# Reshaping a nanobody against a bacterial nucleotidyl transferase domain

The surface this nanobody covers combines an aromatic helical patch, a partly hydrophobic set of strands and several acidic side chains. It belongs to a bacterial polymerase nucleotidyl transferase domain-containing protein. Every structure and effect described here is computed, not measured.

Target: MKSEELNVFRKLLAPIFRQKNVIKVVLFGSASRGSLTKKSDLDLMIIKETPKRFFDRYEEFDEIHALIKNRAIDILIYTPEELKNMSHRPFIKRILKEGKSIYEH

Starting nanobody: DVQLVESGGGLVQPGGSLRLSCAASGRTFSDYLMGWFRQAPGKAREFVVAITRRIPLNDAVSLEGRFTISRDNAKNTVYLQINSLRPEDTAVYYCASRPQRPLSGPHKPEKYDYWGQGTLVTVSS

Predicted complex (target, then binder):
Amino acid sequence: MKSEELNVFRKLLAPIFRQKNVIKVVLFGSASRGSLTKKSDLDLMIIKETPKRFFDRYEEFDEIHALIKNRAIDILIYTPEELKNMSHRPFIKRILKEGKSIYEH
Amino acid sequence: DVQLVESGGGLVQPGGSLRLSCAASGRTFSDYLMGWFRQAPGKAREFVVAITRRIPLNDAVSLEGRFTISRDNAKNTVYLQINSLRPEDTAVYYCASRPQRPLSGPHKPEKYDYWGQGTLVTVSS
């Protein structure tokens, strides 16, 4: 994804992330690498403090799908402590190494 | 219509491993969120794990990492690798599919439109 497109997404999504007290969002996968199929993939790792169980976290972010209609969207939502505890897992290591921050509080 | 057929169940020893498969037929498989559920005798159906069209929805603490979901969109198949099997893993395992938009409630069985008939996993005690 080119810098200009990334800035459009940052501006579009920042109000949602601010309202929901998100700490950080990392874009990963093919969109972070400037994929040829740009309109098919948006992979987000959202970092947020929350007492909710993992799968109960998704509902409050459903409005992202309403704002971004022309791309597939995958979302992961972790607390900072969970992310620290998973930092050894190869999939998480890859996201942290190759991902692009699109929101930071 | 989407049809889902699970396979790979059987009798295994504690500490063993199994790979369950879920073959899908029908419309575009790659557009669906896929999940695994299980039901032990006399218990409610329990969510195991889900995968979006491309990424697993991995809980940090769920099932101590013994369960790994993957998918092969070219073969319209979802897999569940189960390692370090324990007697409490004995259950009928079900594959299910749902639309991926929105992603909310991936653990909720009522969100899933299509279900397989299940495959029995028995772990000897």

Numbering is sequential along each chain, rather than following an antibody scheme. Substitutions are always in the binder, and each variant is compared with the baseline, the best design so far.

## P102->Y/S104->G

What happens when CDR3 takes a tyrosine and a glycine together?

Result: Computed binding goes down. Binder P102 originally rests against target D62 and H65, while S104 touches target Y58 and E59 and hydrogen-bonds to D62. The variant cannot be placed reliably, and neither substitution can be singled out.

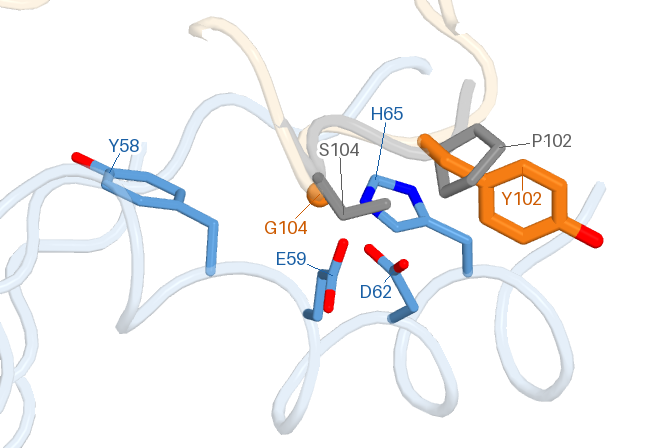
S104->G/P102->Y near target Y58, E59, D62 and H65, with old side chains gray, new ones orange and target residues blue. Only one of the repeated predictions is pictured each time, with dashes for its possible hydrogen bonds; only those that persist from model to model count as bonds in the text.

## H107->N

How does a smaller polar residue fare at CDR3 position 107?

Result: The calculation favors it, and N107 enters the baseline. Histidine lies against target F55 and hydrogen-bonds to target D56. Asparagine keeps only the F55 contact, so the contacts do not explain the gain.

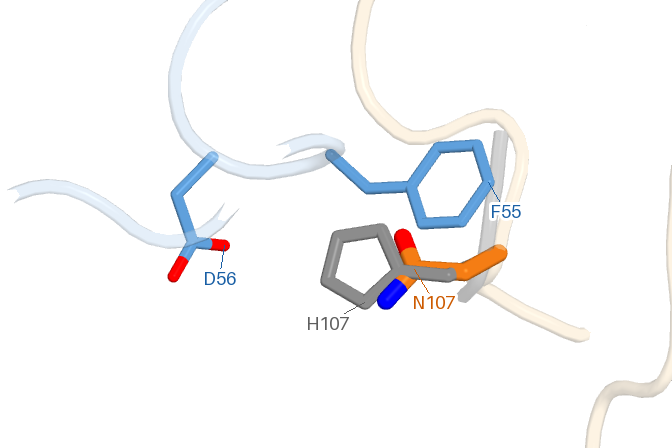
H107->N beside target F55 and D56.

## I55->F

What does an aromatic ring do at CDR2 position 55?

Result: The modelled interaction gets weaker. Isoleucine sits on target F28, D74 and L76, and phenylalanine additionally reaches D43, I75 and F91. However, binder T52 loses its hydrogen bond to target D74, suggesting that the ring's bulk disturbs a polar neighbor.

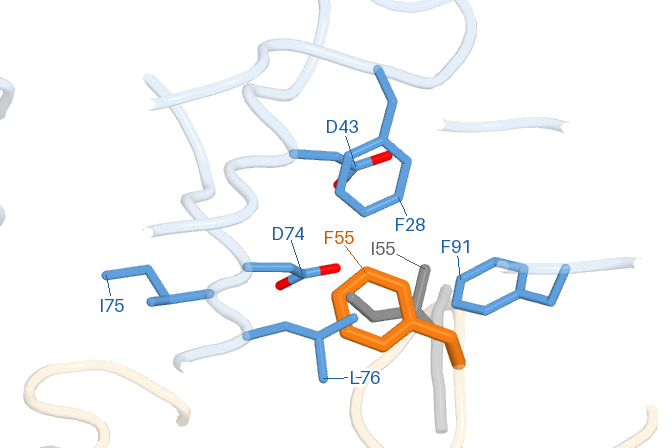
I55->F with target F28, D43, D74, I75, L76 and F91.

## S104->N

Can an amide stand in for this CDR3 hydroxyl?

Result: Computed binding drops sharply. Serine bonds to target D62 through both backbone and side chain, whereas asparagine only touches target E59. Binder R101 and P102 also lose contacts, so the larger residue may unsettle the loop.

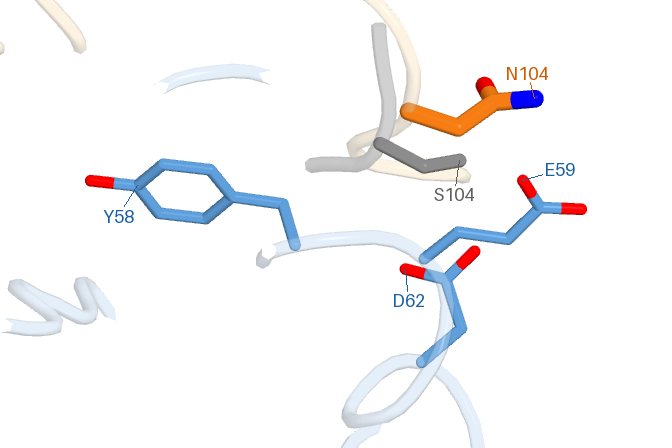
S104->N near target Y58, E59 and D62.

## R53->P

What follows from putting proline at CDR2 position 53?

Result: It is strongly disfavored by the calculation. Arginine forms a salt bridge with target D41 and touches A72. Proline makes no lasting contact, and binder Q100 loses its hydrogen bond to target D74. Proline's constrained backbone may distort CDR2.

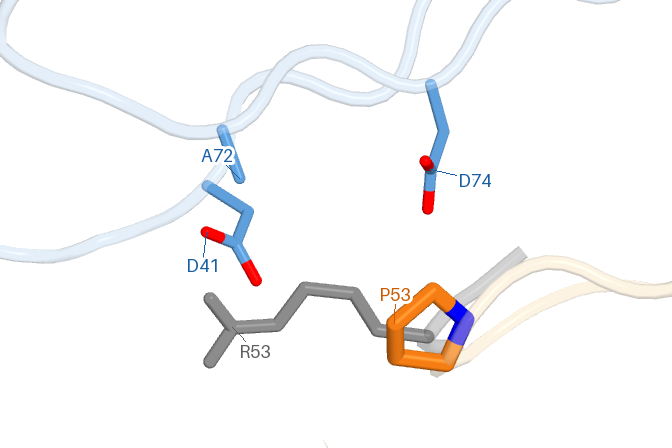
R53->P with target D41, A72 and D74.

## L57->Q

Does CDR2 position 57 accept a polar side chain?

Result: The modelled interaction becomes much weaker. Leucine only grazes target F54, F55, Y58, I75 and L76, yet with glutamine no dependable arrangement emerges. An amide is probably a poor match for such greasy surroundings.

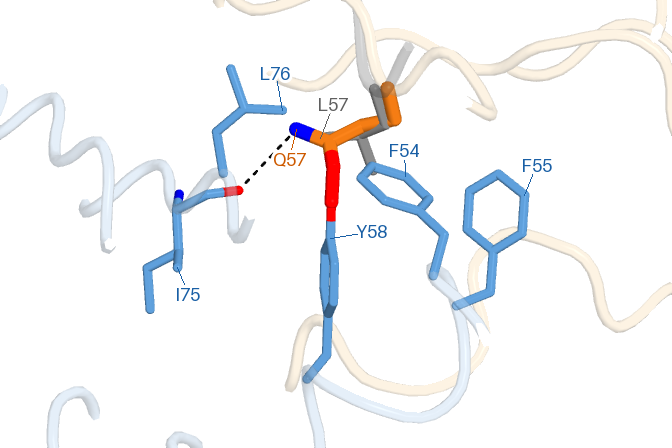
L57->Q among target F54, F55, Y58, I75 and L76.

## N107->L

How does leucine compare with asparagine at this CDR3 site?

Result: Computed binding falls steeply. Asparagine rests on target F55, a plausible partner for leucine too, but the variant's placement is uncertain. The position may need some polarity, though contacts cannot confirm that.

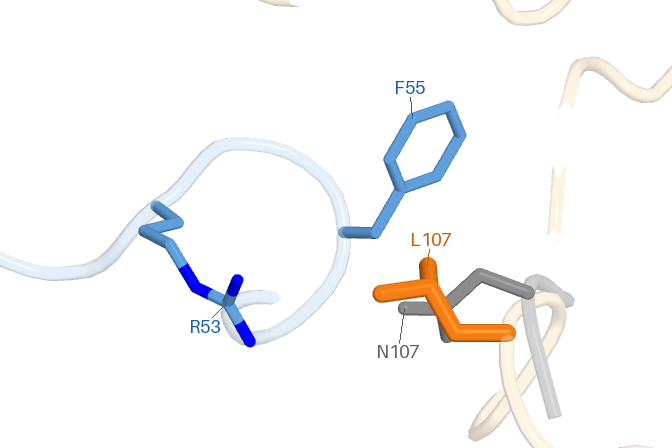
N107->L beside target R53 and F55.

## R54->G/L103->K

What if CDR2 gives up a positive charge while CDR3 gains one?

Result: The calculation strongly disfavors the pair. In the baseline, binder R54 forms salt bridges with target D41 and D43, and L103 nestles against target Y58, D74 and I75. The variant has no trustworthy binding geometry. Removing the bridges or burying a charge could each be responsible.

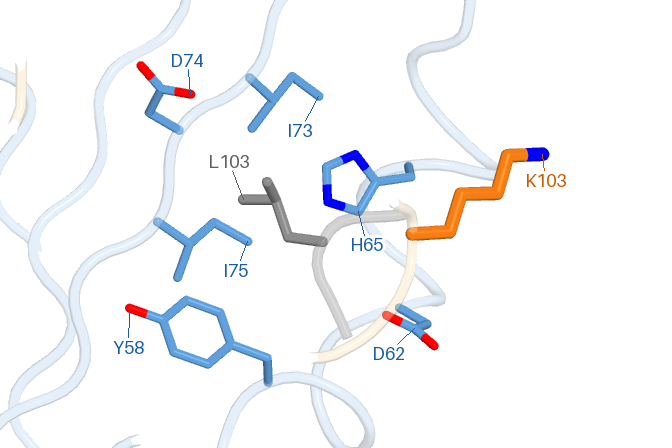
L103->K with target Y58, D62, H65, I73, D74 and I75.

## P106->F

What does phenylalanine do in place of this CDR3 proline?

Result: The modelled interaction gets stronger, and F106 joins N107 in the baseline. Proline touches target F55 and Y58, and phenylalanine keeps both while adding F54. A broad ring likely covers this aromatic cluster more fully.

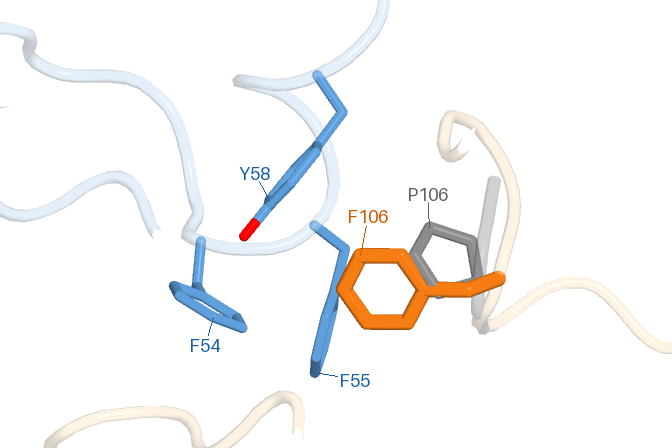
P106->F against target F54, F55 and Y58.

## R54->Y/P102->S

How do new hydroxyls in CDR2 and CDR3 fare together?

Result: Computed binding goes down. Binder Y54 merely brushes target D41 and D74, giving up arginine's salt bridges. Binder S102 trades proline's packing on target D62 for a hydrogen bond and touches H65. The lost charge pairing is a plausible cause, but it is not isolated.

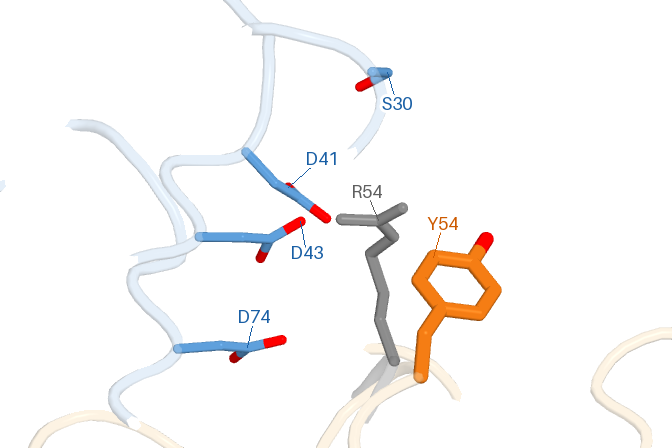
R54->Y near target S30, D41, D43 and D74.

## P56->W/S104->L

What comes of larger hydrophobic residues in both loops?

Result: The pair is heavily disfavored by the calculation. Binder P56 has only a glancing contact with target L76, while leucine removes the S104 hydroxyl that bonds to target D62. No reliable complex is predicted, and either substitution could be crowding the interface.

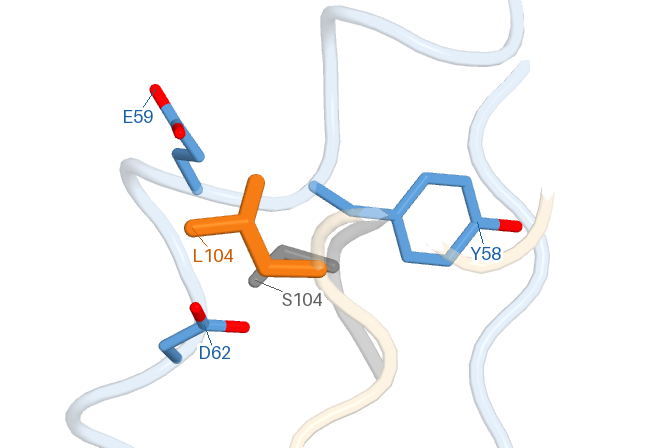
S104->L, laid onto the earlier design's pose, with target Y58, E59 and D62.

## D59->W/S104->R

How does tryptophan in CDR2 combine with arginine in CDR3?

Result: The modelled interaction weakens. Binder W59 adds target F55 to aspartate's contact with F54, and R104 replaces serine's hydrogen bonds to target D62 with a salt bridge. Meanwhile, binder A60 and R101 lose hydrogen bonds, hinting that the added bulk shifts the fit.

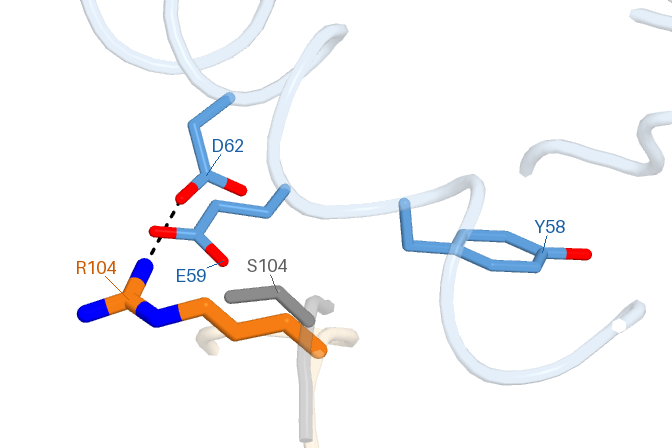
S104->R near target Y58, E59 and D62.

## S104->P

What happens with a rigid ring at CDR3 position 104?

Result: Computed binding is essentially unchanged, so the baseline keeps serine. Proline lies against target Y58, E59 and D62 without either of serine's hydrogen bonds. Set beside asparagine, this suggests that a compact fit matters more than those bonds.

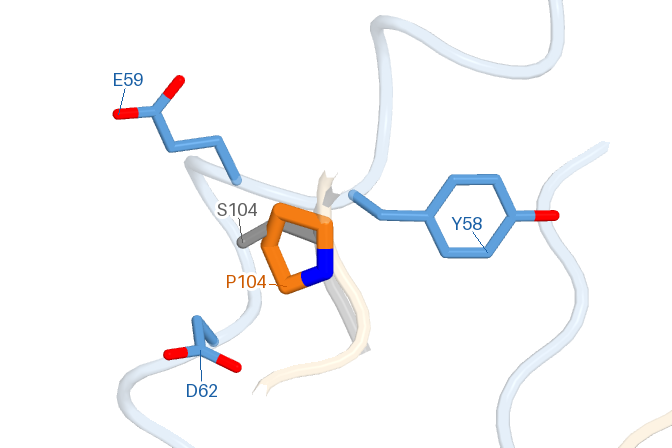
S104->P against target Y58, E59 and D62.

## R54->G/F106->L

What is the effect of trimming a side chain in each loop?

Result: The modelled interaction gets far weaker. Binder G54 loses the salt bridges to target D41 and D43, and L106 keeps target F55 and Y58 but no longer reaches F54. Both losses may contribute.

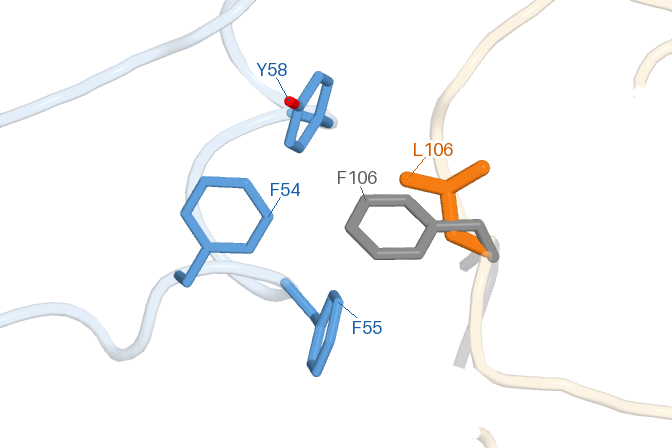
F106->L with target F54, F55 and Y58.

## R53->N

Can a neutral amide replace this CDR2 arginine?

Result: The calculation rates the two about equally, and the baseline stands. Asparagine drops the salt bridge to target D41 and only skims D74, while binder R54 gains a bridge to target D74. Proline's earlier penalty therefore probably reflects more than lost charge.

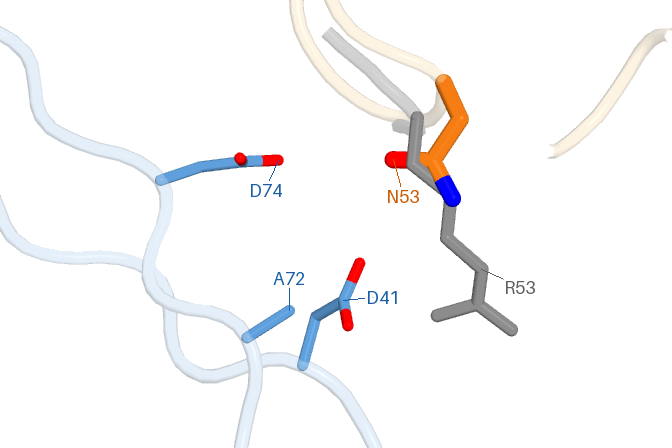
R53->N with target D41, A72 and D74.

## N58->H/P102->Y

What do a histidine in CDR2 and a tyrosine in CDR3 do together?

Result: Computed binding goes up, and both enter the baseline. Binder H58 preserves asparagine's backbone hydrogen bond to target Y78. Y102 extends proline's contact with target D62 to H65 and A66, while binder R101 loses its hold on target H65 and I68. Tyrosine may cover this helix better, but the credit belongs to the pair.

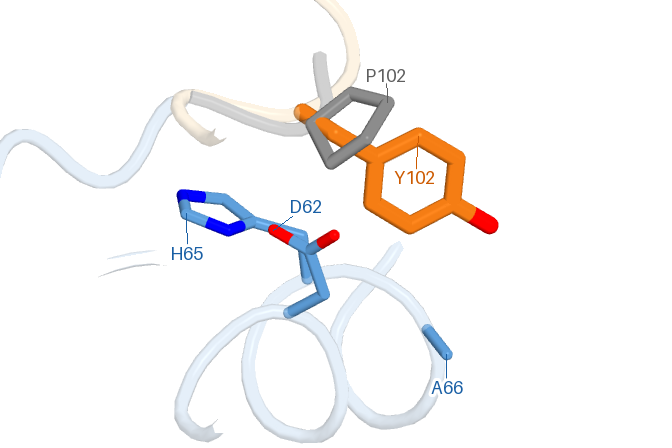
P102->Y against target D62, H65 and A66.

## The final design

The best design carries N58->H/P102->Y/P106->F/H107->N. Its predicted binding is far stronger than the starting nanobody's, and its interface is modelled with confidence.

Final nanobody: DVQLVESGGGLVQPGGSLRLSCAASGRTFSDYLMGWFRQAPGKAREFVVAITRRIPLHDAVSLEGRFTISRDNAKNTVYLQINSLRPEDTAVYYCASRPQRYLSGFNKPEKYDYWGQGTLVTVSS

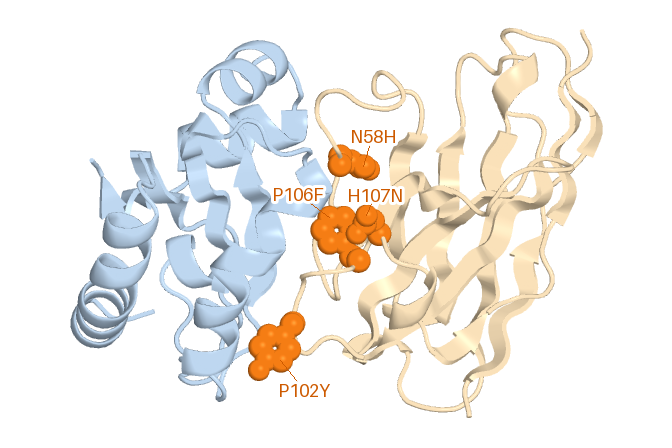
The final complex, with the target pale blue, the binder pale orange and side chains that differ from the start as orange spheres.

## What this target wants

At target F54, F55 and Y58, the predictions favor hydrophobic cover: phenylalanine at binder 106 and leucine at 57, with L103 also resting on target Y58 and I75. Nearby binder 107 does best with a small polar asparagine.

The acidic target residues D41, D43 and D74 pair with binder R54. Every variant replacing it is disfavored, although each also carries a second substitution. Binder T52 and Q100 hydrogen-bond to target D74, and I55 suits target F28 and L76. The charge at binder 53 appears dispensable.

Around target D62, the predictions favor a compact serine or proline at binder 104, and tyrosine at 102 when accompanied by H58. They argue against proline at 53, phenylalanine at 55, glutamine at 57, leucine at 107, and asparagine or probably anything bulkier at 104.